Design review of a minibinder against a Curtobacterium DUF779 domain-containing protein

Target sequence: MKSIEALRMPRPGERAIVDALADVAQGESTNALRQQAATMLVAANCGCGCGSFNVSLTEPVPAAAAEEVPTLVSSEPAIEVLPVFSPSGRLASVEVTYFLDEARGVPAPGSLMLGPSG

Starting minibinder: QSKYQYFKDQLKNSDVETPEEVEEWMEERLEDFEEWLISQGYSEEYRDYAVSLMRRFLRLGLSARLNQ

Predicted structure:
Amino acid sequence: MKSIEALRMPRPGERAIVDALADVAQGESTNALRQQAATMLVAANCGCGCGSFNVSLTEPVPAAAAEEVPTLVSSEPAIEVLPVFSPSGRLASVEVTYFLDEARGVPAPGSLMLGPSG
Amino acid sequence: QSKYQYFKDQLKNSDVETPEEVEEWMEERLEDFEEWLISQGYSEEYRDYAVSLMRRFLRLGLSARLNQ
């Protein structure tokens, strides 16, 4: 049986991380991602405690251009926060990866820096 | 999304040590990933985006391990 996860309102940390991604986005994708963030609902991606989450956008919102949205990273602990967009430019998930340490949920945006350009 | 968890696990279990091994390991994983994207019907433009994003992800993970 597939795991059934109810959609819920984003937690403050989840909202903050998507807002941080919007803040570093380029061009029109800043406003697009802010509008997506304002209407998004959240489902947990896994139960591993990593902080990754799936996003559902049920309202009409502008598309982001995925190449205009960088990742956020940390070197200690080694973390990447990676926004994954659908082909239509709608945020589909936020992948939070702790490369070396045990996962501790969504990191605070202030602990992160701009990731490499894609 | 479960593709990122799959590649997180692959990173964890990798034992590459030389730059040549790193590049070979990464390209094999990215080839598999692109084959999966093709099977799902994604356009070439989207596949280019997704592969470049996965390449960056794998490089960051390998770099973190090598600098440990």
């Amino acid at each position: 049986m597939k795991s059934i996860e109810a959609l819920r309102m984003p937690r403050p940390g989840e909202r903050a991380i998507v807002d941080a991604l919007a803040d570093v986005a380029q061009g029109e994708s800043t406003n697009a991602l802010r509008q997506q963030a304002a209407t998004m609902l959240v489902a947990a991606n896994c139960g591993c405690g990593c902080g990754s989450f799936n996003v559902s956008l049920t309202e009409p919102v502008p598309a982001a251009a995925a190449e205009e949205v960088p990742t956020l990273v940390s070197s200690e602990p080694a973390i990447e926060v990676l926004p994954v967009f659908s082909p239509s430019g709608r945020l589909a998930s936020v992948e939070v990866t702790y490369f070396l340490d045990e996962a501790r949920g969504v990191p605070a945006p202030g602990s992160l820096m701009l990731g490499p350009s894609g | 999304q479960s593709k990122y968890q799959y590649f997180k696990d692959q990173l964890k279990n990798s034992d590459v040590e030389t730059p040549e091994e790193v590049e070979e390991w990464m390209e094999e994983r990215l080839e598999d990933f692109e084959e999966w994207l093709i099977s799902q019907g994604y356009s070439e433009e989207y596949r280019d985006y997704a592969v470049s994003l996965m390449r960056r992800f794998l490089r960051l993970g390998l770099s973190a391990r090598l600098n440990q």

All structures and changes in binding described here were computed, not measured.

Trial 1. The variant with histidine in place of Tyr42, proline in place of Arg56 and lysine in place of Arg65 was predicted to bind far more weakly than the starting design, the first incumbent. It had no reliable pose. Tyr42 had rested on the target's Pro87, Arg56 had hydrogen-bonded to the backbone of target Pro116, and Arg65 had only grazed the target. Proline probably disrupted the binder's third helix, though its effect was not isolated.

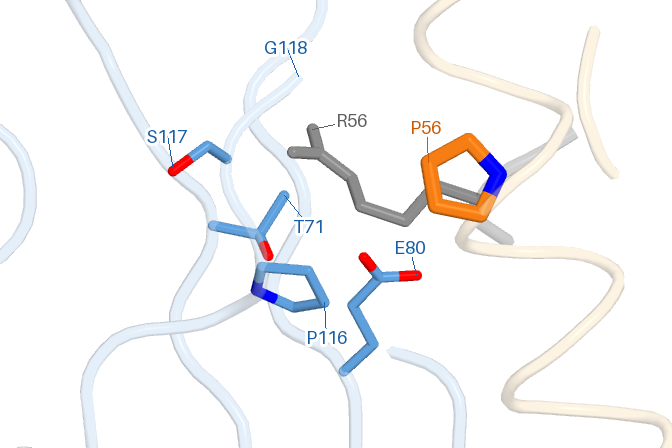
Proline in place of Arg56, overlaid on the earlier pose near target Glu80 and Pro116, with the old side chain gray, the new one orange and target residues blue. Here and below, any dashes link polar atoms that lie close in one sampled model; the description keeps to bonds found in a majority of the models.

Trial 2. Grafting methionine onto the incumbent in place of Tyr46 greatly loosened its predicted grip. The tyrosine, in the third helix, had hydrogen-bonded to the backbone of target Phe85 and lain against Ser86 and Pro87. Methionine lacks both ring and hydroxyl, which may have mattered in this particular sequence, and no dependable pose emerged.

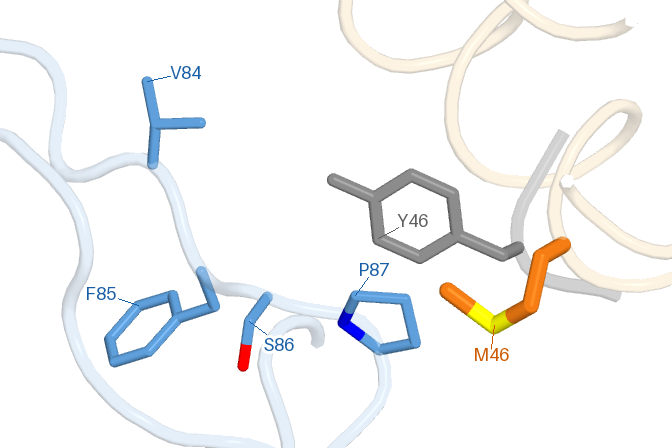
Methionine in place of Tyr46, overlaid on the earlier pose beside target Phe85, Ser86 and Pro87.

Trial 3. With arginine in place of Leu60, predicted affinity fell sharply. The leucine had sat in the third helix against the target's Glu80, Phe99 and Pro116. Arginine could in principle pair with that glutamate, but the variant was not placed with any certainty, leaving no contacts to explain the loss.

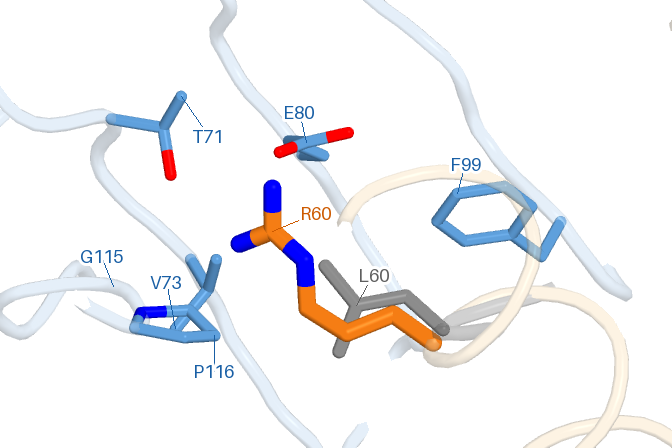
Arginine in place of Leu60, overlaid on the earlier pose near target Glu80, Phe99 and Pro116.

Trial 4. After arginine in place of Lys8, isoleucine in place of Leu11 and alanine in place of Tyr46, predicted binding was about unchanged. The pose shifted. In the first helix, Arg8 gave up lysine's salt bridge to target Glu95 and its bond to the Val96 backbone, bonding instead to the backbones of Tyr98 and Asp101. Ile11 still touched target Phe99, while Ala46 made no lasting contact. The new bonds may have offset the losses, and the incumbent stayed.

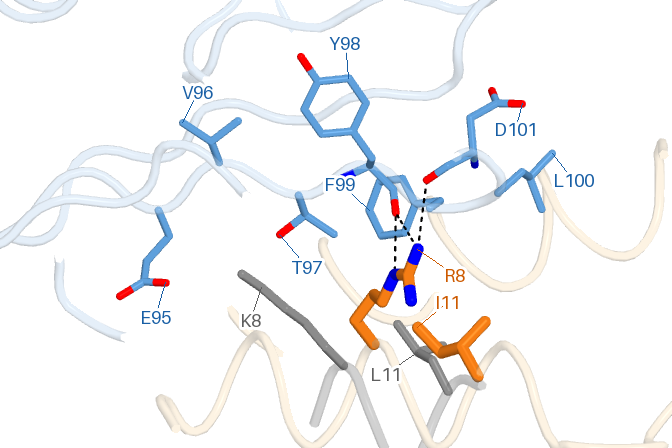
Arginine in place of Lys8 and isoleucine in place of Leu11, beside target residues Glu95 to Asp101.

Trial 5. Once phenylalanine was in place of Leu53, predicted affinity was much lower. The leucine had made a hydrophobic contact from the third helix to the target's Leu82, and the variant had no convincing pose. Since both side chains are nonpolar, the ring was probably too bulky or rigid for the space.

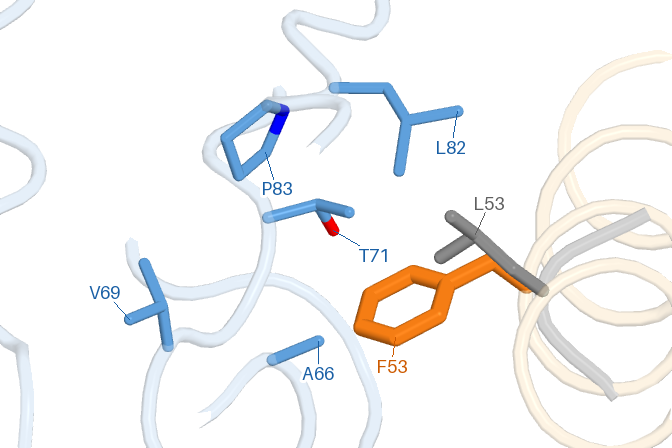
Phenylalanine in place of Leu53, near target Val69, Thr71 and Leu82.

Trial 6. Swapped into the incumbent, tyrosine in place of Arg56, isoleucine in place of Leu60 and valine in place of Gly61 impaired predicted binding. No trustworthy pose remained. Arg56 and Leu60 had both met the target's Pro116, and Gly61 had only brushed its Phe99. Losing arginine's hydrogen bond or adding two beta-branched residues to a helix could each have contributed.

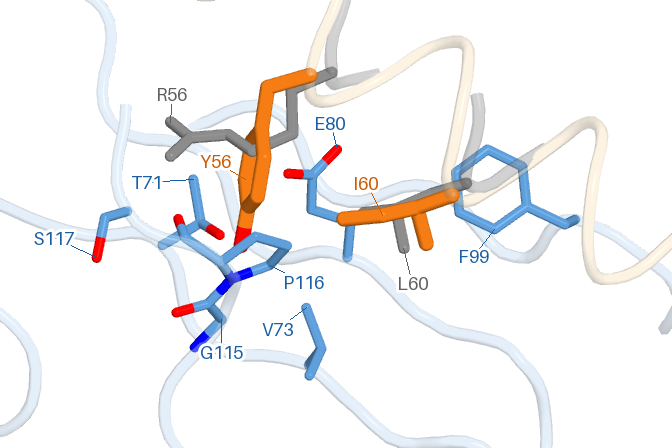
Tyrosine in place of Arg56 and isoleucine in place of Leu60, overlaid on the earlier pose near target Glu80, Phe99 and Pro116.

Trial 7. The variant with isoleucine in place of Lys3, glutamate in place of Asp48 and arginine in place of Leu60 was predicted to bind more strongly than the incumbent. Arg60 kept leucine's contacts, reached the target's Val73 and formed a salt bridge with its Glu80. Arginine plausibly suited this patch because its stem can cover nonpolar surface while its tip meets the acid. Yet it had failed alone in trial 3, so one or both companion changes apparently mattered, although neither position held a steady target contact. All three were carried forward.

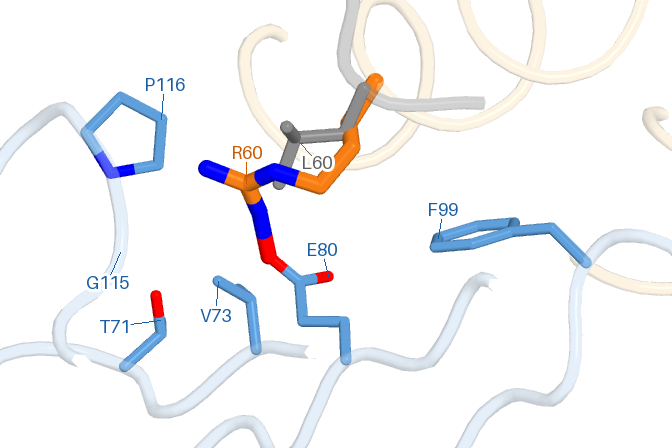
Arginine in place of Leu60, among target Val73, Glu80, Phe99 and Pro116.

Trial 8. Grafting on phenylalanine in place of both Tyr46 and Tyr49, with leucine in place of Gln68, severely weakened the modelled grip. Both tyrosines had hydrogen-bonded to the backbone of target Phe85, and the terminal Gln68 had touched target Leu100. Removing both hydroxyls at once may have left that backbone without a partner, but there was no reliable pose in which to check.

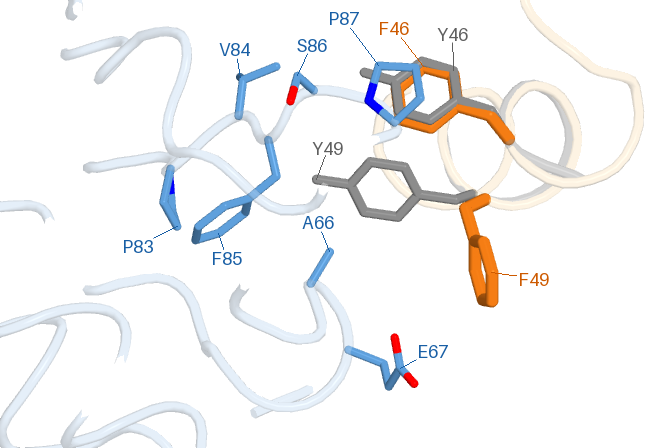
Phenylalanine in place of Tyr46 and Tyr49, overlaid on the earlier pose near target Ala66 and Phe85.

Trial 9. With arginine in place of Ile3, proline in place of Val16 and phenylalanine in place of Tyr49, predicted affinity dropped steeply. The variant found no dependable pose. Only Tyr49 had steadily touched the target, at Ala66 and Phe85. Its hydroxyl was one suspect, but the change also undid the recently adopted Ile3 and constrained a binder loop with proline.

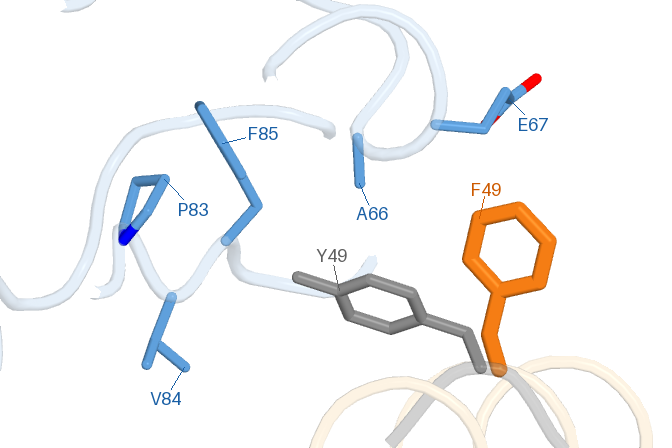
Phenylalanine in place of Tyr49, overlaid on the earlier pose near target Ala66, Glu67 and Phe85.

Trial 10. After arginine in place of Tyr4, predicted binding was greatly reduced. The tyrosine had lain across the target's Leu82, Val84 and Glu95, and the variant could not be placed reliably. Despite the nearby acid, this largely hydrophobic strand surface seemed to need a ring more than a positive charge.

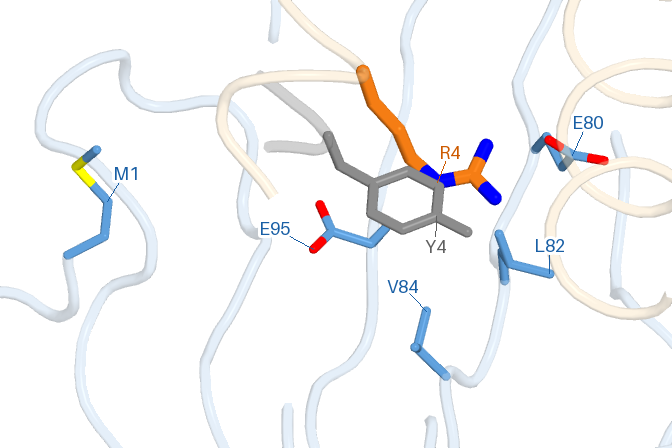
Arginine in place of Tyr4, near target Leu82, Val84 and Glu95.

Trial 11. Once alanine was in place of Thr18, tyrosine in place of Phe33 and methionine in place of Tyr46, predicted affinity was higher. Positions 18 and 33 had no steady target contact before or after. Met46 touched only the target's Pro87, and the binder's Tyr42 took over the bond to the Phe85 backbone and the contact with Ser86. Tyr49 lost its own bond to Phe85 but gained contact with target Glu67. This handover may explain why methionine was tolerated here, unlike in trial 2, although no single change could be credited. The variant became the incumbent.

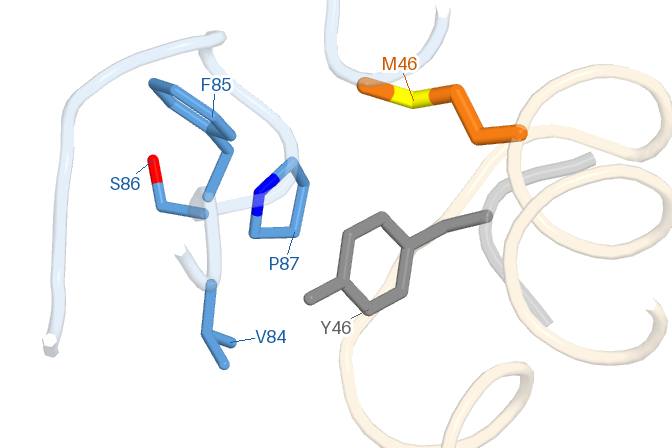
Methionine in place of Tyr46, beside target Phe85, Ser86 and Pro87.

Trial 12. Swapped into the incumbent, glutamate in place of Ser63 boosted predicted binding. Neither side chain at this third-helix position held a target contact. Elsewhere, the binder's Gln5 gained hydrogen bonds to the target's Asn45 and Ser52, while Lys8 lost its salt bridge to target Glu95. The benefit was presumably indirect, perhaps through glutamate's greater preference for helices. The change was kept.

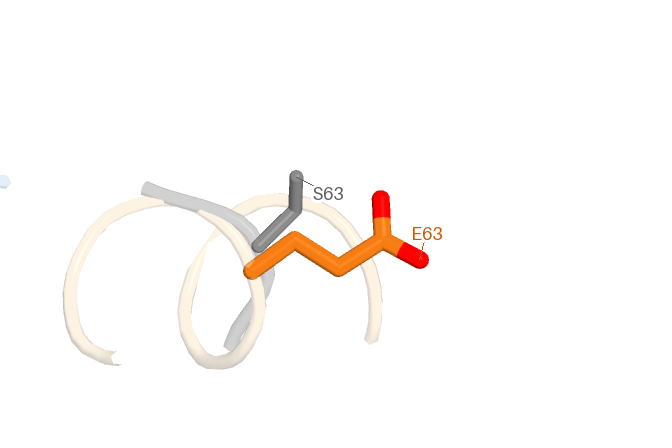
Glutamate in place of Ser63, with no target residue near enough to be drawn.

Trial 13. The variant with phenylalanine in place of Tyr4, glutamine in place of Asp9 and isoleucine in place of Tyr49 was predicted to bind more weakly than the incumbent. Phe4 kept tyrosine's contacts, and position 9 still had no steady ones. Ile49 retained the target's Ala66 and exchanged Glu67 for Phe85. The binder's Gln5 left target Asn45, Cys46 and Ser52 for Glu95 and Thr97. That rearrangement or the missing ring at 49 may have been costly.

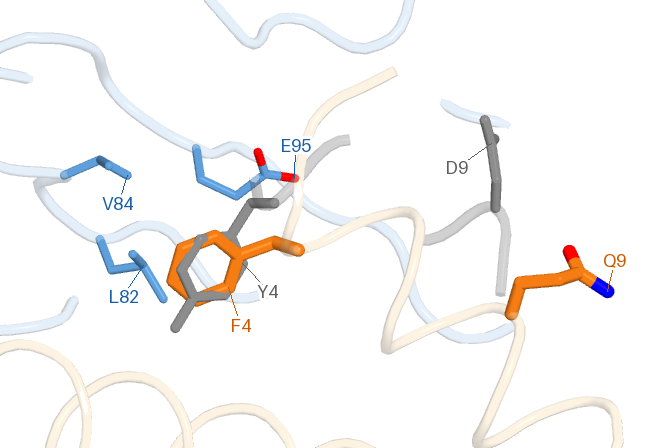
Phenylalanine in place of Tyr4 and glutamine in place of Asp9, with target Leu82, Val84 and Glu95.

Trial 14. Grafting on tryptophan in place of Tyr4, methionine in place of Arg60 and glutamine in place of Arg65 loosened the predicted grip. In the incumbent, Arg60 paired with the target's Glu80, bonded to the backbones of Ser74 and Ile79, and lay against Phe99. Met60 touched only Val73. Trp4 left tyrosine's patch for target Thr97 and Phe99, while position 65 stayed marginal. The lost polar network and the displaced ring were both plausible causes.

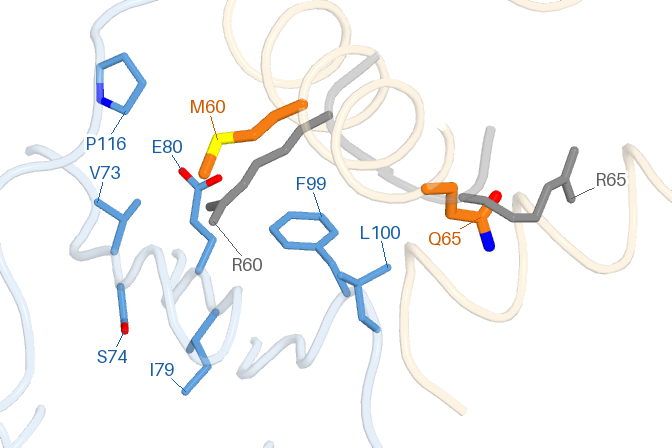
Methionine in place of Arg60 and glutamine in place of Arg65, with target Val73, Glu80, Phe99 and Leu100.

Trial 15. With arginine in place of Lys8, tyrosine in place of Phe57 and lysine in place of Arg65, predicted affinity was roughly preserved. Tyr57, in the third helix, kept phenylalanine's contacts with the target's Leu82, Thr97 and Phe99 and added a hydrogen bond to Thr97. Arg8 still touched Thr97 but lost the bond to the target's Val96 backbone, and Lys65 remained peripheral. These conservative exchanges appeared to balance, and the incumbent stood.

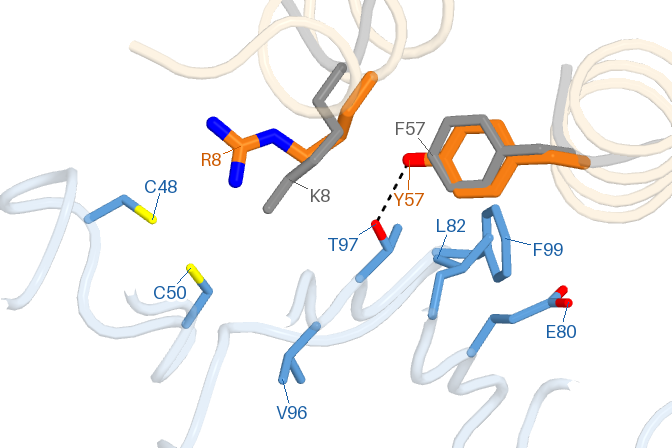
Arginine in place of Lys8 and tyrosine in place of Phe57, near target Leu82, Val96, Thr97 and Phe99.

Trial 16. After leucine in place of Tyr42, aspartate in place of Leu53 and glutamine in place of Arg65, predicted binding was much reduced. Leu42 lost tyrosine's hold on the target's Phe85, Ser86 and Pro87, and the binder's Met46 also came off Pro87. Asp53 scarcely reached target Leu82, a poor partner for a charged group. Position 65 stayed at the fringe, so the other two changes were the likelier causes.

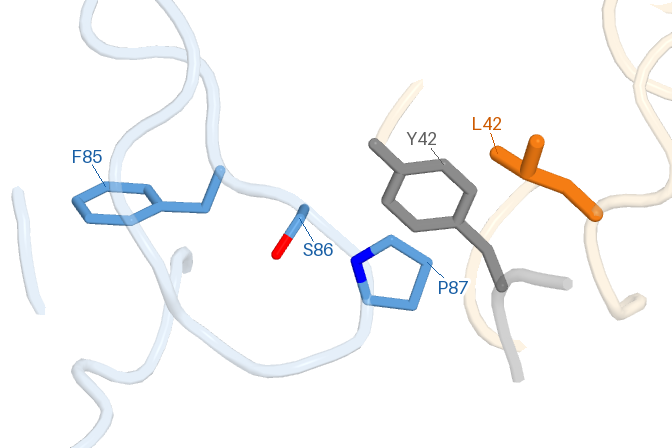
Leucine in place of Tyr42, with target Phe85, Ser86 and Pro87.

Trial 17. Once isoleucine was in place of Gln1, methionine in place of Arg56 and tyrosine in place of Phe57, predicted affinity was far lower. Arg56 had formed a salt bridge with the target's Glu80 and hydrogen bonds to Thr71 and the Pro116 backbone, none of which methionine could supply. The pose shifted, Tyr57 only skimmed target Thr97, and Arg60 lost its backbone bonds. Gln1 had hardly touched the target and Tyr57 had been tolerated in trial 15, so losing Arg56 was the likeliest cause.

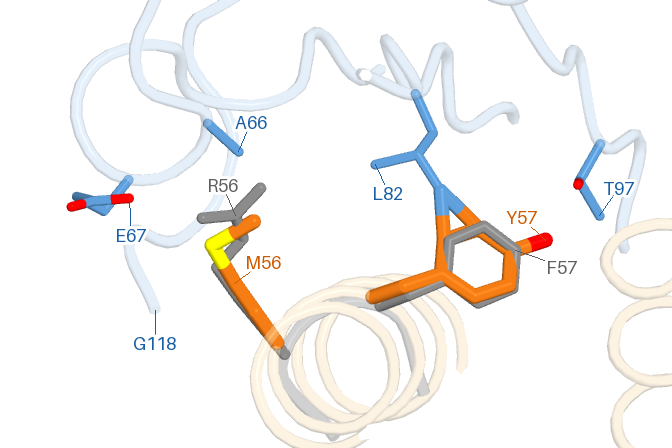
Methionine in place of Arg56 and tyrosine in place of Phe57, with the old binder overlaid on the new pose near target Leu82, Thr97 and Gly118.

Trial 18. Swapped into the incumbent, alanine in place of Tyr42 severely impaired predicted binding. From the loop before the third helix, alanine could neither bond to the target's Phe85 backbone nor cover Ser86 and Pro87. The binder's distant Gln5 also lost its contacts. Made alone, this change suggested that Tyr42 helped anchor the whole pose.

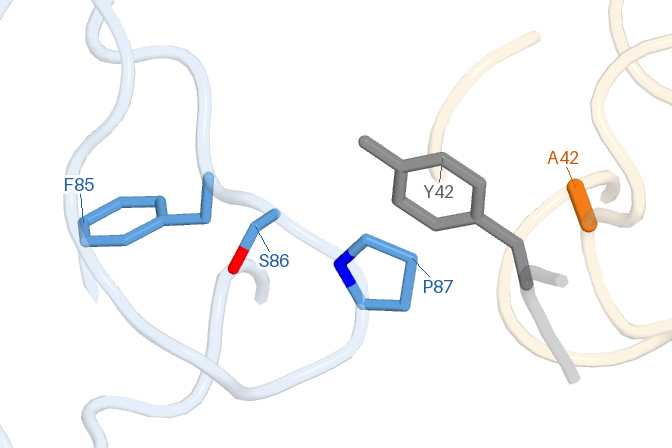
Alanine in place of Tyr42, with target Phe85, Ser86 and Pro87.

Trial 19. The variant with phenylalanine in place of Arg60 was predicted to bind far more weakly than the incumbent. The ring lay against the target's Val73, Glu80 and Phe99 but could not replace the salt bridge or the two backbone bonds, and the binder's Phe57 slipped off target Leu82. As with methionine, nonpolar contact alone seemed insufficient here.

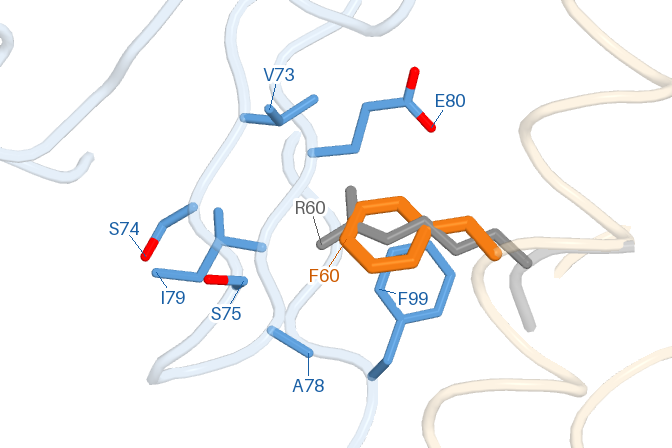
Phenylalanine in place of Arg60, near target Val73, Ser74, Ile79, Glu80 and Phe99.

The best design overall came from trial 12. It carried Ile3, Ala18, Tyr33, Met46, Glu48, Arg60 and Glu63, had a confidently modelled interface, and was predicted to bind far better than the start.

Final sequence: QSIYQYFKDQLKNSDVEAPEEVEEWMEERLEDYEEWLISQGYSEEMREYAVSLMRRFLRRGLEARLNQ

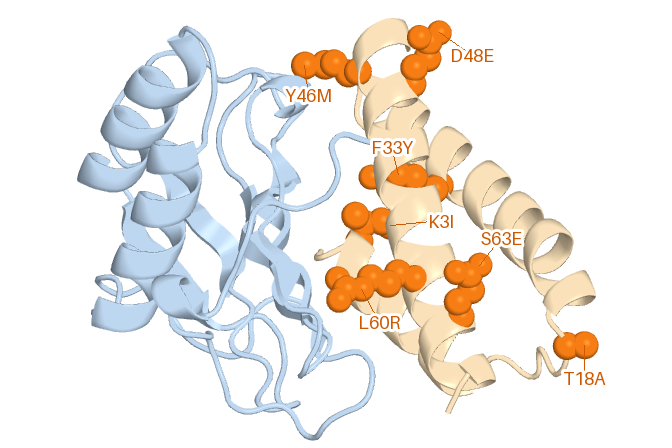
The final complex, with the target pale blue, the binder pale orange and the side chains that differ from the start as orange spheres.

The predictions favored a hydrophobic center with polar anchors on either side. In the center, the binder's Tyr4, Leu53 and Phe57 covered the target's Leu82, Val84, Thr97 and Phe99. Tyrosine was preferred at 4 and leucine at 53, while 57 tolerated either phenylalanine or tyrosine in an otherwise similar interface. On one side, Arg56 and Arg60 shared the target's Glu80 and bonded to nearby backbone. On the other, Tyr42 bonded to the target's Phe85 backbone and covered Ser86 and Pro87, supported by Met46 and by Tyr49 against target Ala66 and Glu67. The binder's Ser2, Gln5 and Lys8 added hydrogen bonds at the edge.

The predictions argued against arginine at 4, a ring or an acid at 53, small or aliphatic residues at 42, and nonpolar replacements for either anchoring arginine. Every variant lacking Tyr49 also fared worse, though always alongside other changes. Arg60 and Met46 each failed alone in the starting design and were adopted only with changes away from the interface, so the predictions favored judging such residues within the full sequence.